Designing a minibinder against a DUF3168 domain-containing protein

The target is a DUF3168 domain-containing protein from a marine sediment metagenome.

Target sequence: MKTTFDINDIFYPMLNTALVLGKLDGGRIYRNKKPLNSELQDIVIIPLSNYNGDEIINDATFMVNCYCKNFNNGTPDIAKLRLIAEAVIKKIEEYNNTSNYYVFNIVNQILLNDVDQKSMSYINLRVSCFIEK

Starting binder: SKKEELAAAFIKMVAEAQGKEEEAEATVVDDDDDDDDENVLTFIAEAKFGDKTQRVKFVYDEKTKLAIIWLLDAKDNKEPLSLEALARLLNQ

Every structure and binding outcome here is predicted by computation rather than measured.

Variant 1. After F10V, I68E, S82V and E84Q, does the binder bind more or less avidly? Result: Less avidly, the prediction says. In the starting design, binder Phe10 rests against target Asn108 and Ile110, and binder Ile68 against target Ile78 and Leu111. Binder Ser82 meets target Asn113, while binder Glu84 only grazes target Val115. The variant has no reliable pose. Shrinking Phe10 and putting a charge against nonpolar side chains are both plausible causes.

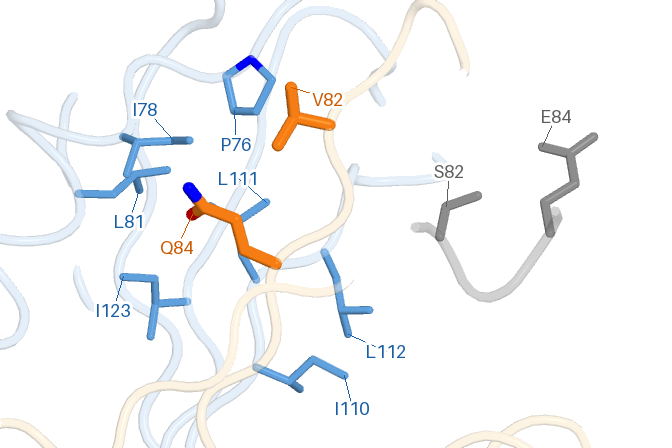
E84Q and S82V, overlaid on the earlier pose, with target Ile110, Leu111 and Leu112; old side chains are gray, new ones orange and target residues blue. These views use one predicted model apiece and draw its polar contacts as dashes; the text goes by what most predictions agree on, which may be fewer bonds.

Variant 2. Can I order F10S, T64V, P80N and L81V without worrying about losing binding? Result: No, predicted binding drops sharply. Serine removes the ring at binder position 10. Binder Thr64 had hydrogen-bonded to target Gln109, Pro80 had leaned on target Pro76, and Leu81 had covered target Leu112 while pairing backbones with Asn113. No convincing complex emerges, perhaps because so much nonpolar contact goes at once.

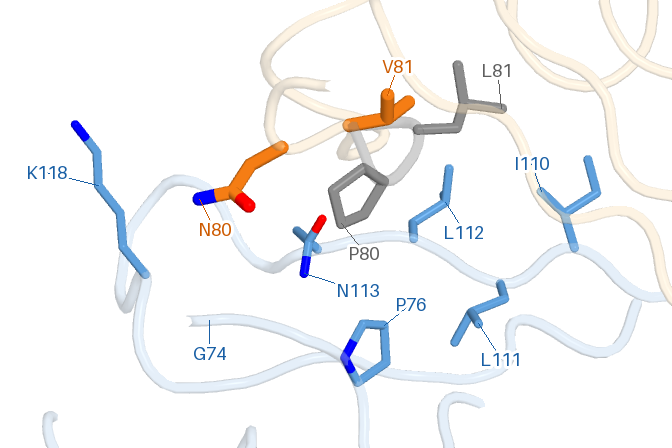
L81V and P80N with target Pro76, Leu112 and Asn113.

Variant 3. Does pairing K65N with L66Q favour binding or disfavour it? Result: It strongly disfavours it in the model. Both positions lie in the binder's fourth strand, where Lys65 makes a backbone hydrogen bond with target Gln109, and Leu66 nestles against target Gln109, Ile110 and Ile123. The binder can no longer be placed with confidence. A polar amide is probably a poor partner for those isoleucines, though K65N may contribute.

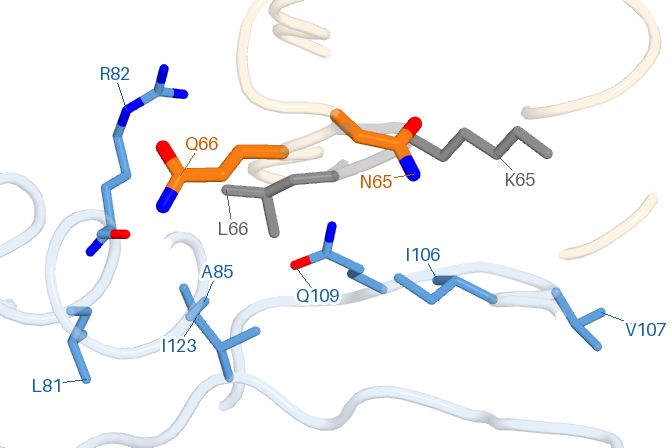
L66Q and K65N, overlaid on the earlier pose, with target Val107, Gln109 and Ile123.

Variant 4. Is the combination of L66Q, I68Y, S82N and L83Y harmful or helpful? Result: Very harmful, by prediction. Glutamine again replaces binder Leu66, and a bulky ring replaces Ile68 beside target Ile78 and Leu111. Binder Ser82 had touched target Asn113, and Leu83 had brushed target Val115. The pose is uncertain, and the recurring L66Q is only one suspect.

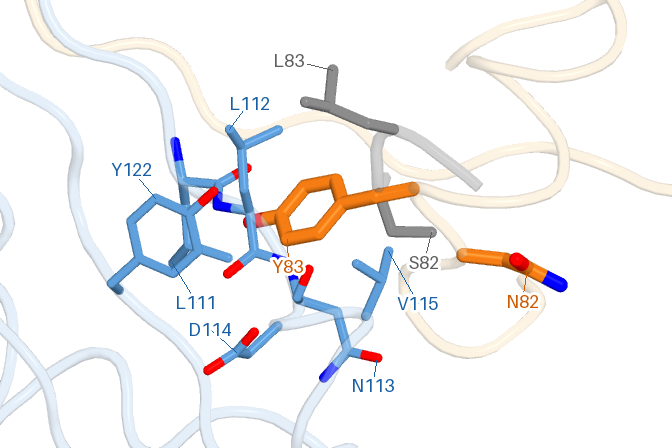
L83Y and S82N, overlaid on the earlier pose, with target Leu112, Asn113 and Val115.

Variant 5. Before I put L66I and A67S on the order sheet, do they hurt binding? Result: Yes, computed binding suffers badly. Binder Ala67 pairs its backbone with target Gln109 and Leu111, as neighbouring strands do in a sheet. Both substitutions look mild, yet no dependable pose remains. Isoleucine branches closer to the backbone than leucine and may fit the target poorly, or serine's hydroxyl may lack a partner.

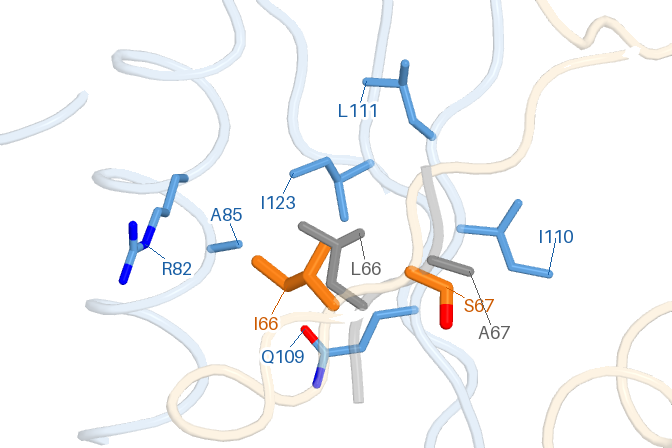
L66I and A67S with target Gln109, Ile110, Leu111 and Ile123.

Variant 6. True or false: the variant with K65L, L66I, L81E and L83A would outperform the running best. Result: False, it is predicted to underperform. Beyond altering binder Lys65 and Leu66 near target Gln109, it trims Leu83 and replaces Leu81 with a charged residue beside target Leu112. The binding arrangement is unresolved. Losing leucine contacts at both ends of the paired target strand could be responsible.

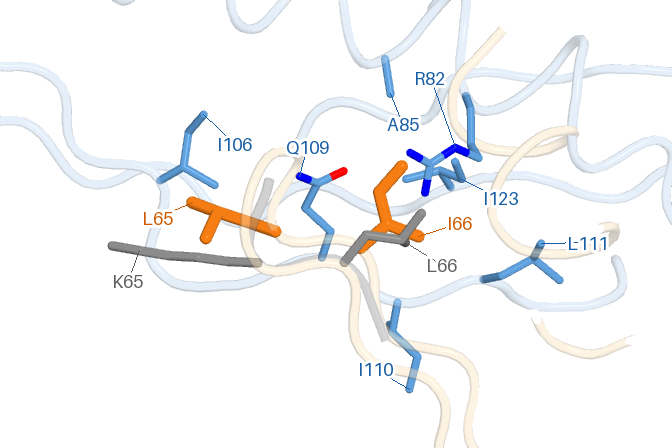
K65L and L66I, overlaid on the earlier pose, with target Gln109, Ile110 and Ile123.

Variant 7. After F10Y and I69M, does the binder hold the target more or less avidly? Result: Less avidly, according to the model. Tyrosine adds a hydroxyl to the binder ring that lay against target Asn108 and Ile110. Flexible methionine replaces binder Ile69, which just reached target Ile110. No trustworthy pose results, and the old contacts do not explain why.

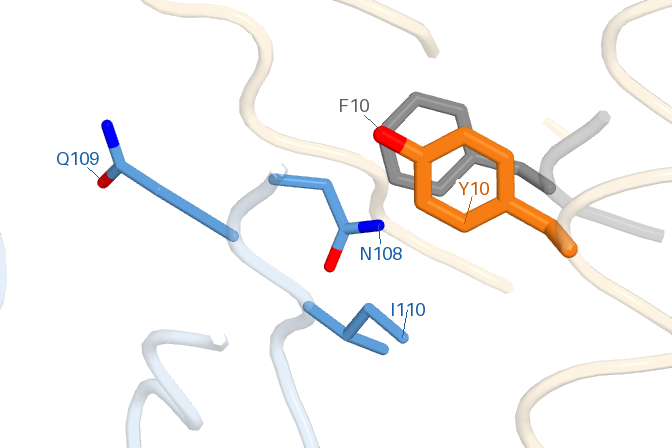
F10Y with target Asn108, Gln109 and Ile110.

Variant 8. Can I order F10Y, M13N, A17V and P80L without worrying about losing binding? Result: Yes, predicted binding improves greatly. Binder Leu80, in the fifth strand, trades proline's contact with target Pro76 for packing against Leu111, Leu112 and Asn113. In the binder's first helix, Tyr10 keeps its contacts with target Asn108 and Ile110, so tyrosine can be accommodated. Binder Asn13 gives up methionine's packing on those residues and only skims target Asn108 and Arg126, while Val17 newly grazes target Met63 and Asn124. Binder Glu16 gains a salt bridge to target Arg126, and Ile69 settles against target Ile110. Leucine's broader contact is an attractive explanation, but no substitution is isolated. All four carry forward in the new running best.

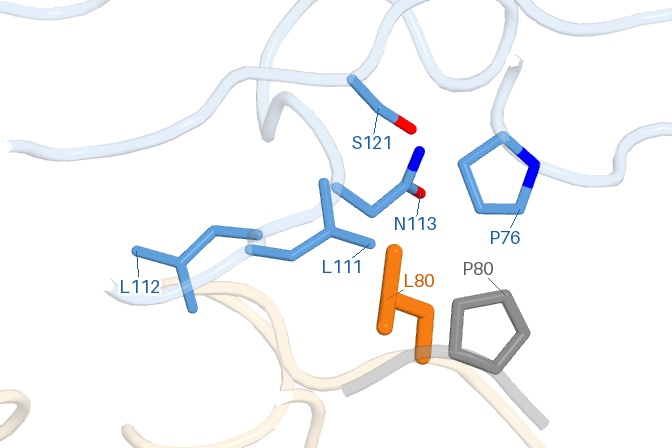
P80L with target Pro76, Leu111, Leu112 and Asn113.

Variant 9. Does the set A67L, I68R, L81N and L83F favour binding or disfavour it? Result: It heavily disfavours predicted binding. In the running best, binder Ala67 and Ile68 meet target Leu111, while binder Leu81 and Leu83 flank target Leu112. The variant finds no secure placement. Charged arginine and polar asparagine may suit these target leucines poorly, although the other substitutions cannot be judged separately.

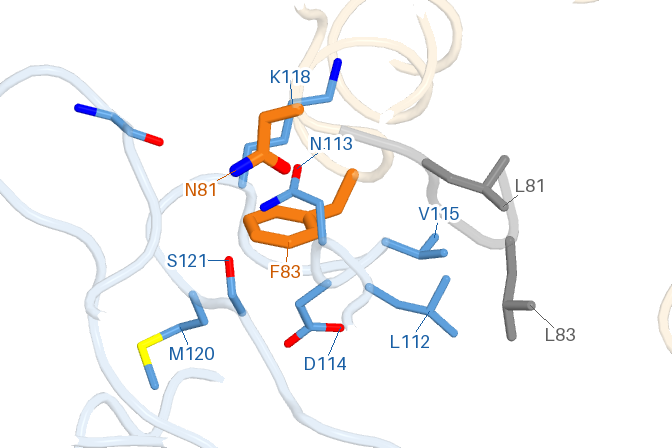
L83F and L81N, overlaid on the earlier pose, with target Leu112, Asn113 and Val115.

Variant 10. Are L66V and L80F together harmful or helpful? Result: Severely harmful, the calculation suggests. Binder Leu66 had reached target Arg82, Gln109, Ile110 and Ile123, and binder Leu80 had lain along target Leu111 to Asn113. Both replacements are hydrophobic, yet the pose becomes unreliable. Shape probably matters here: valine may fall short, or phenylalanine may crowd its site.

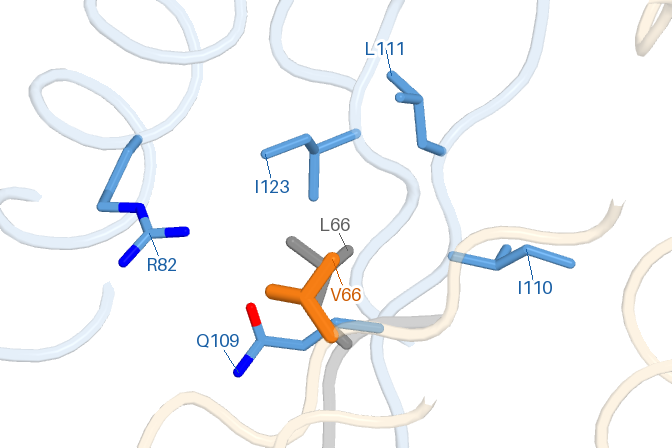
L66V with target Arg82, Gln109, Ile110 and Ile123.

Variant 11. Before I put V14E, L80F, L83V and E84D on the order sheet, do they hurt binding? Result: Yes, a large loss is predicted. Glutamate brings a charge to where binder Val14 touched target Ile110. L80F recurs, and shorter side chains replace binder Leu83 against target Leu112 and Glu84 against target Val115. With no credible pose to inspect, a buried charge and poorer packing both remain possible causes.

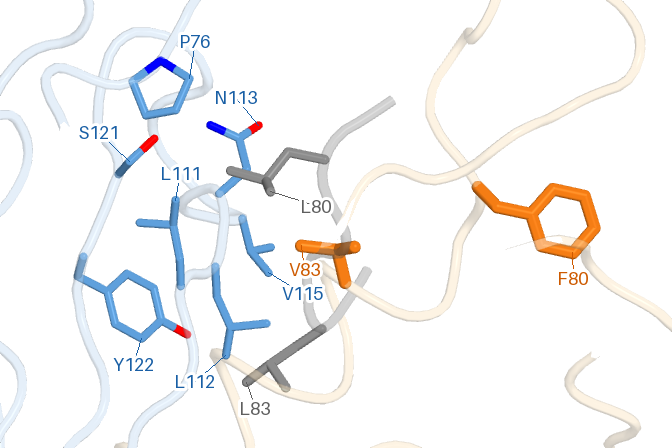
L80F and L83V, overlaid on the earlier pose, with target Leu111, Leu112 and Val115.

Variant 12. True or false: the variant with A67L and L83Y would outperform the running best. Result: False, it falls far behind in the prediction. Leucine adds bulk at binder position 67, where the backbone pairs with target Gln109 and Leu111. Tyrosine brings a hydroxyl to binder position 83, near target Leu112. The complex is poorly defined, possibly through crowding of the paired strands or burial of that hydroxyl.

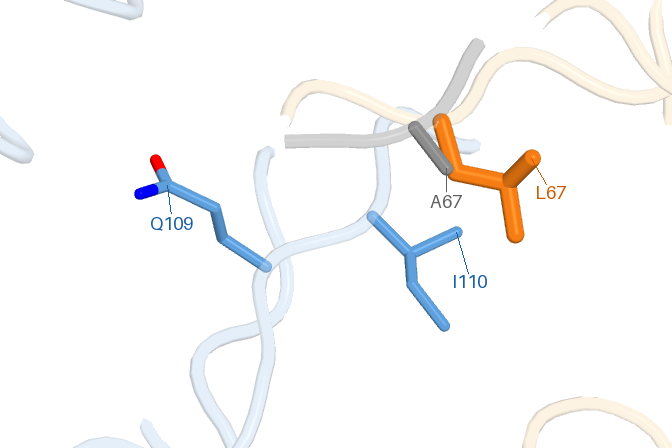
A67L with target Gln109 and Ile110.

Variant 13. After D61M and A67V, does the binder bind more or less avidly? Result: Less avidly, as modelled. Binder Val67 preserves the backbone bonds to target Gln109 and Leu111, but Met61 cannot make aspartate's salt bridge to target Arg82. Binder Lys65 also loses its backbone bond to target Gln109, and Leu66 leaves target Arg82. New packing of binder Thr64 on target Arg82, and of binder Ser82 on target Val115, apparently does not compensate. Either substitution could be behind the decline.

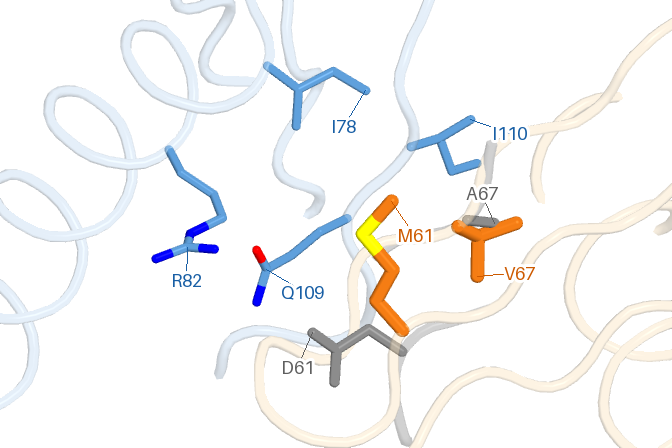
A67V and D61M with target Arg82, Gln109 and Ile110.

Variant 14. Can I order K65R and L80A without worrying about losing binding? Result: No, binding is expected to fall steeply. Arginine keeps the charge of binder Lys65, whose bond to target Gln109 used only the backbone. Alanine removes most of the binder side chain that covered target Leu111, Leu112 and Asn113. No firm pose is found, and the missing leucine seems the likelier cause.

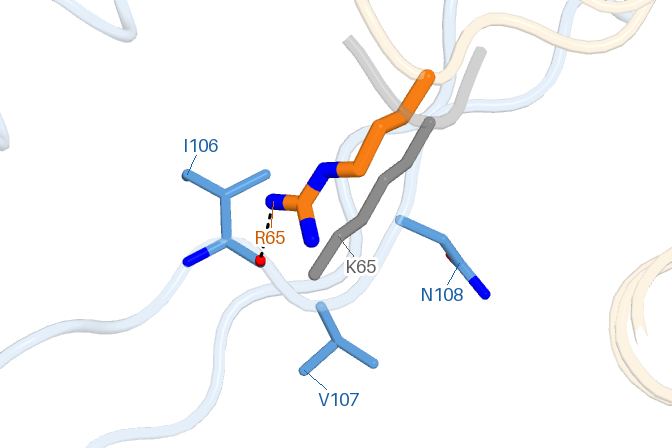
K65R with target Ile106, Val107 and Asn108.

Variant 15. Does combining E16R, V17T, L66Y and A67D favour binding or disfavour it? Result: It strongly disfavours it in the computation. Reversing the charge of binder Glu16 could turn its salt bridge with target Arg126 into repulsion. Binder Val17, lightly touching target Met63 and Asn124, becomes polar. The binder's fourth strand receives a large ring and an acid beside target Gln109 to Leu111. Any of these might account for the lack of a convincing pose.

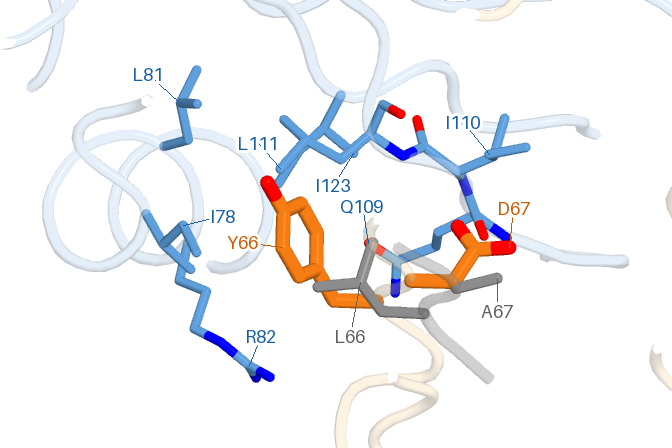
L66Y and A67D, overlaid on the earlier pose, with target Gln109, Ile110, Leu111 and Ile123.

Variant 16. Are K65H and L83F together harmful or helpful? Result: Helpful, the prediction indicates. Binder Phe83, in the second helix, keeps leucine's contact with target Leu112 and extends to Met63 and Asn124. Binder His65 only brushes target Gln109, losing the backbone bond. Meanwhile binder Tyr10 gains a hydrogen bond to the backbone of target Gln109, and binder Asn13 bonds to target Asn108 and packs against Arg126. The salt bridge from binder Asp61 to target Arg82 disappears, so it seems dispensable here. The ring's wider reach plausibly helps, though it is not separated from K65H, and its presence in variant 9 shows that context matters. Both substitutions carry forward.

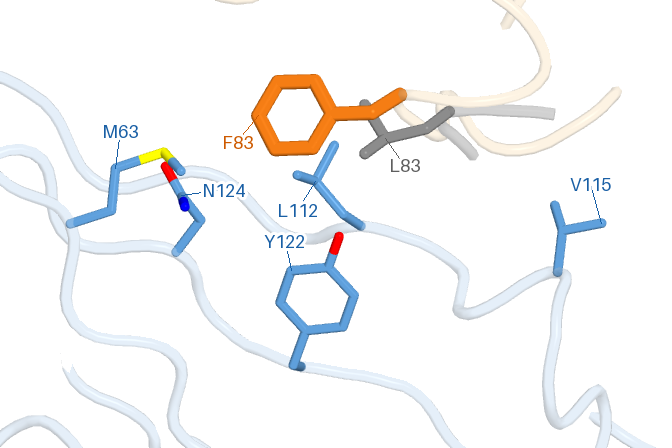
L83F with target Met63, Leu112 and Asn124.

The best design overall is variant 16, which carries F10Y, M13N, A17V, K65H, P80L and L83F. It has a confidently modelled interface and is predicted to bind far better than the starting design.

Final binder: SKKEELAAAYIKNVAEVQGKEEEAEATVVDDDDDDDDENVLTFIAEAKFGDKTQRVKFVYDEKTHLAIIWLLDAKDNKELLSFEALARLLNQ

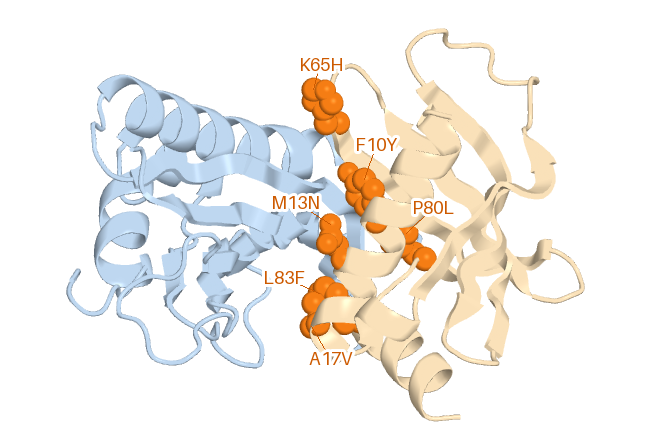
The whole final complex, with the target pale blue, the binder pale orange and side chains that differ from the start as orange spheres.

What does this target want from a binder? The predictions favour backbone pairing along its strand from Gln109 to Asn113, supplied by binder Ala67 and Leu81, with hydrophobic side chains fitted around it. They favour leucine at binder position 66 against target Ile110 and Ile123, isoleucines at 68 and 69 against target Leu111 and Ile110, leucines at 80 and 81 around target Leu112, and phenylalanine at 83 reaching target Met63. From the binder's first helix, they favour tyrosine at 10 and asparagine at 13 for hydrogen bonds to target Gln109 and Asn108, and an acid at 16 facing target Arg126.

The predictions discourage replacing binder Leu66 or Ala67, even conservatively, shrinking or enlarging Leu80, and putting polar or charged groups at binder positions 14, 68 and 81. Because every variant combines substitutions, these single-position preferences remain inferences.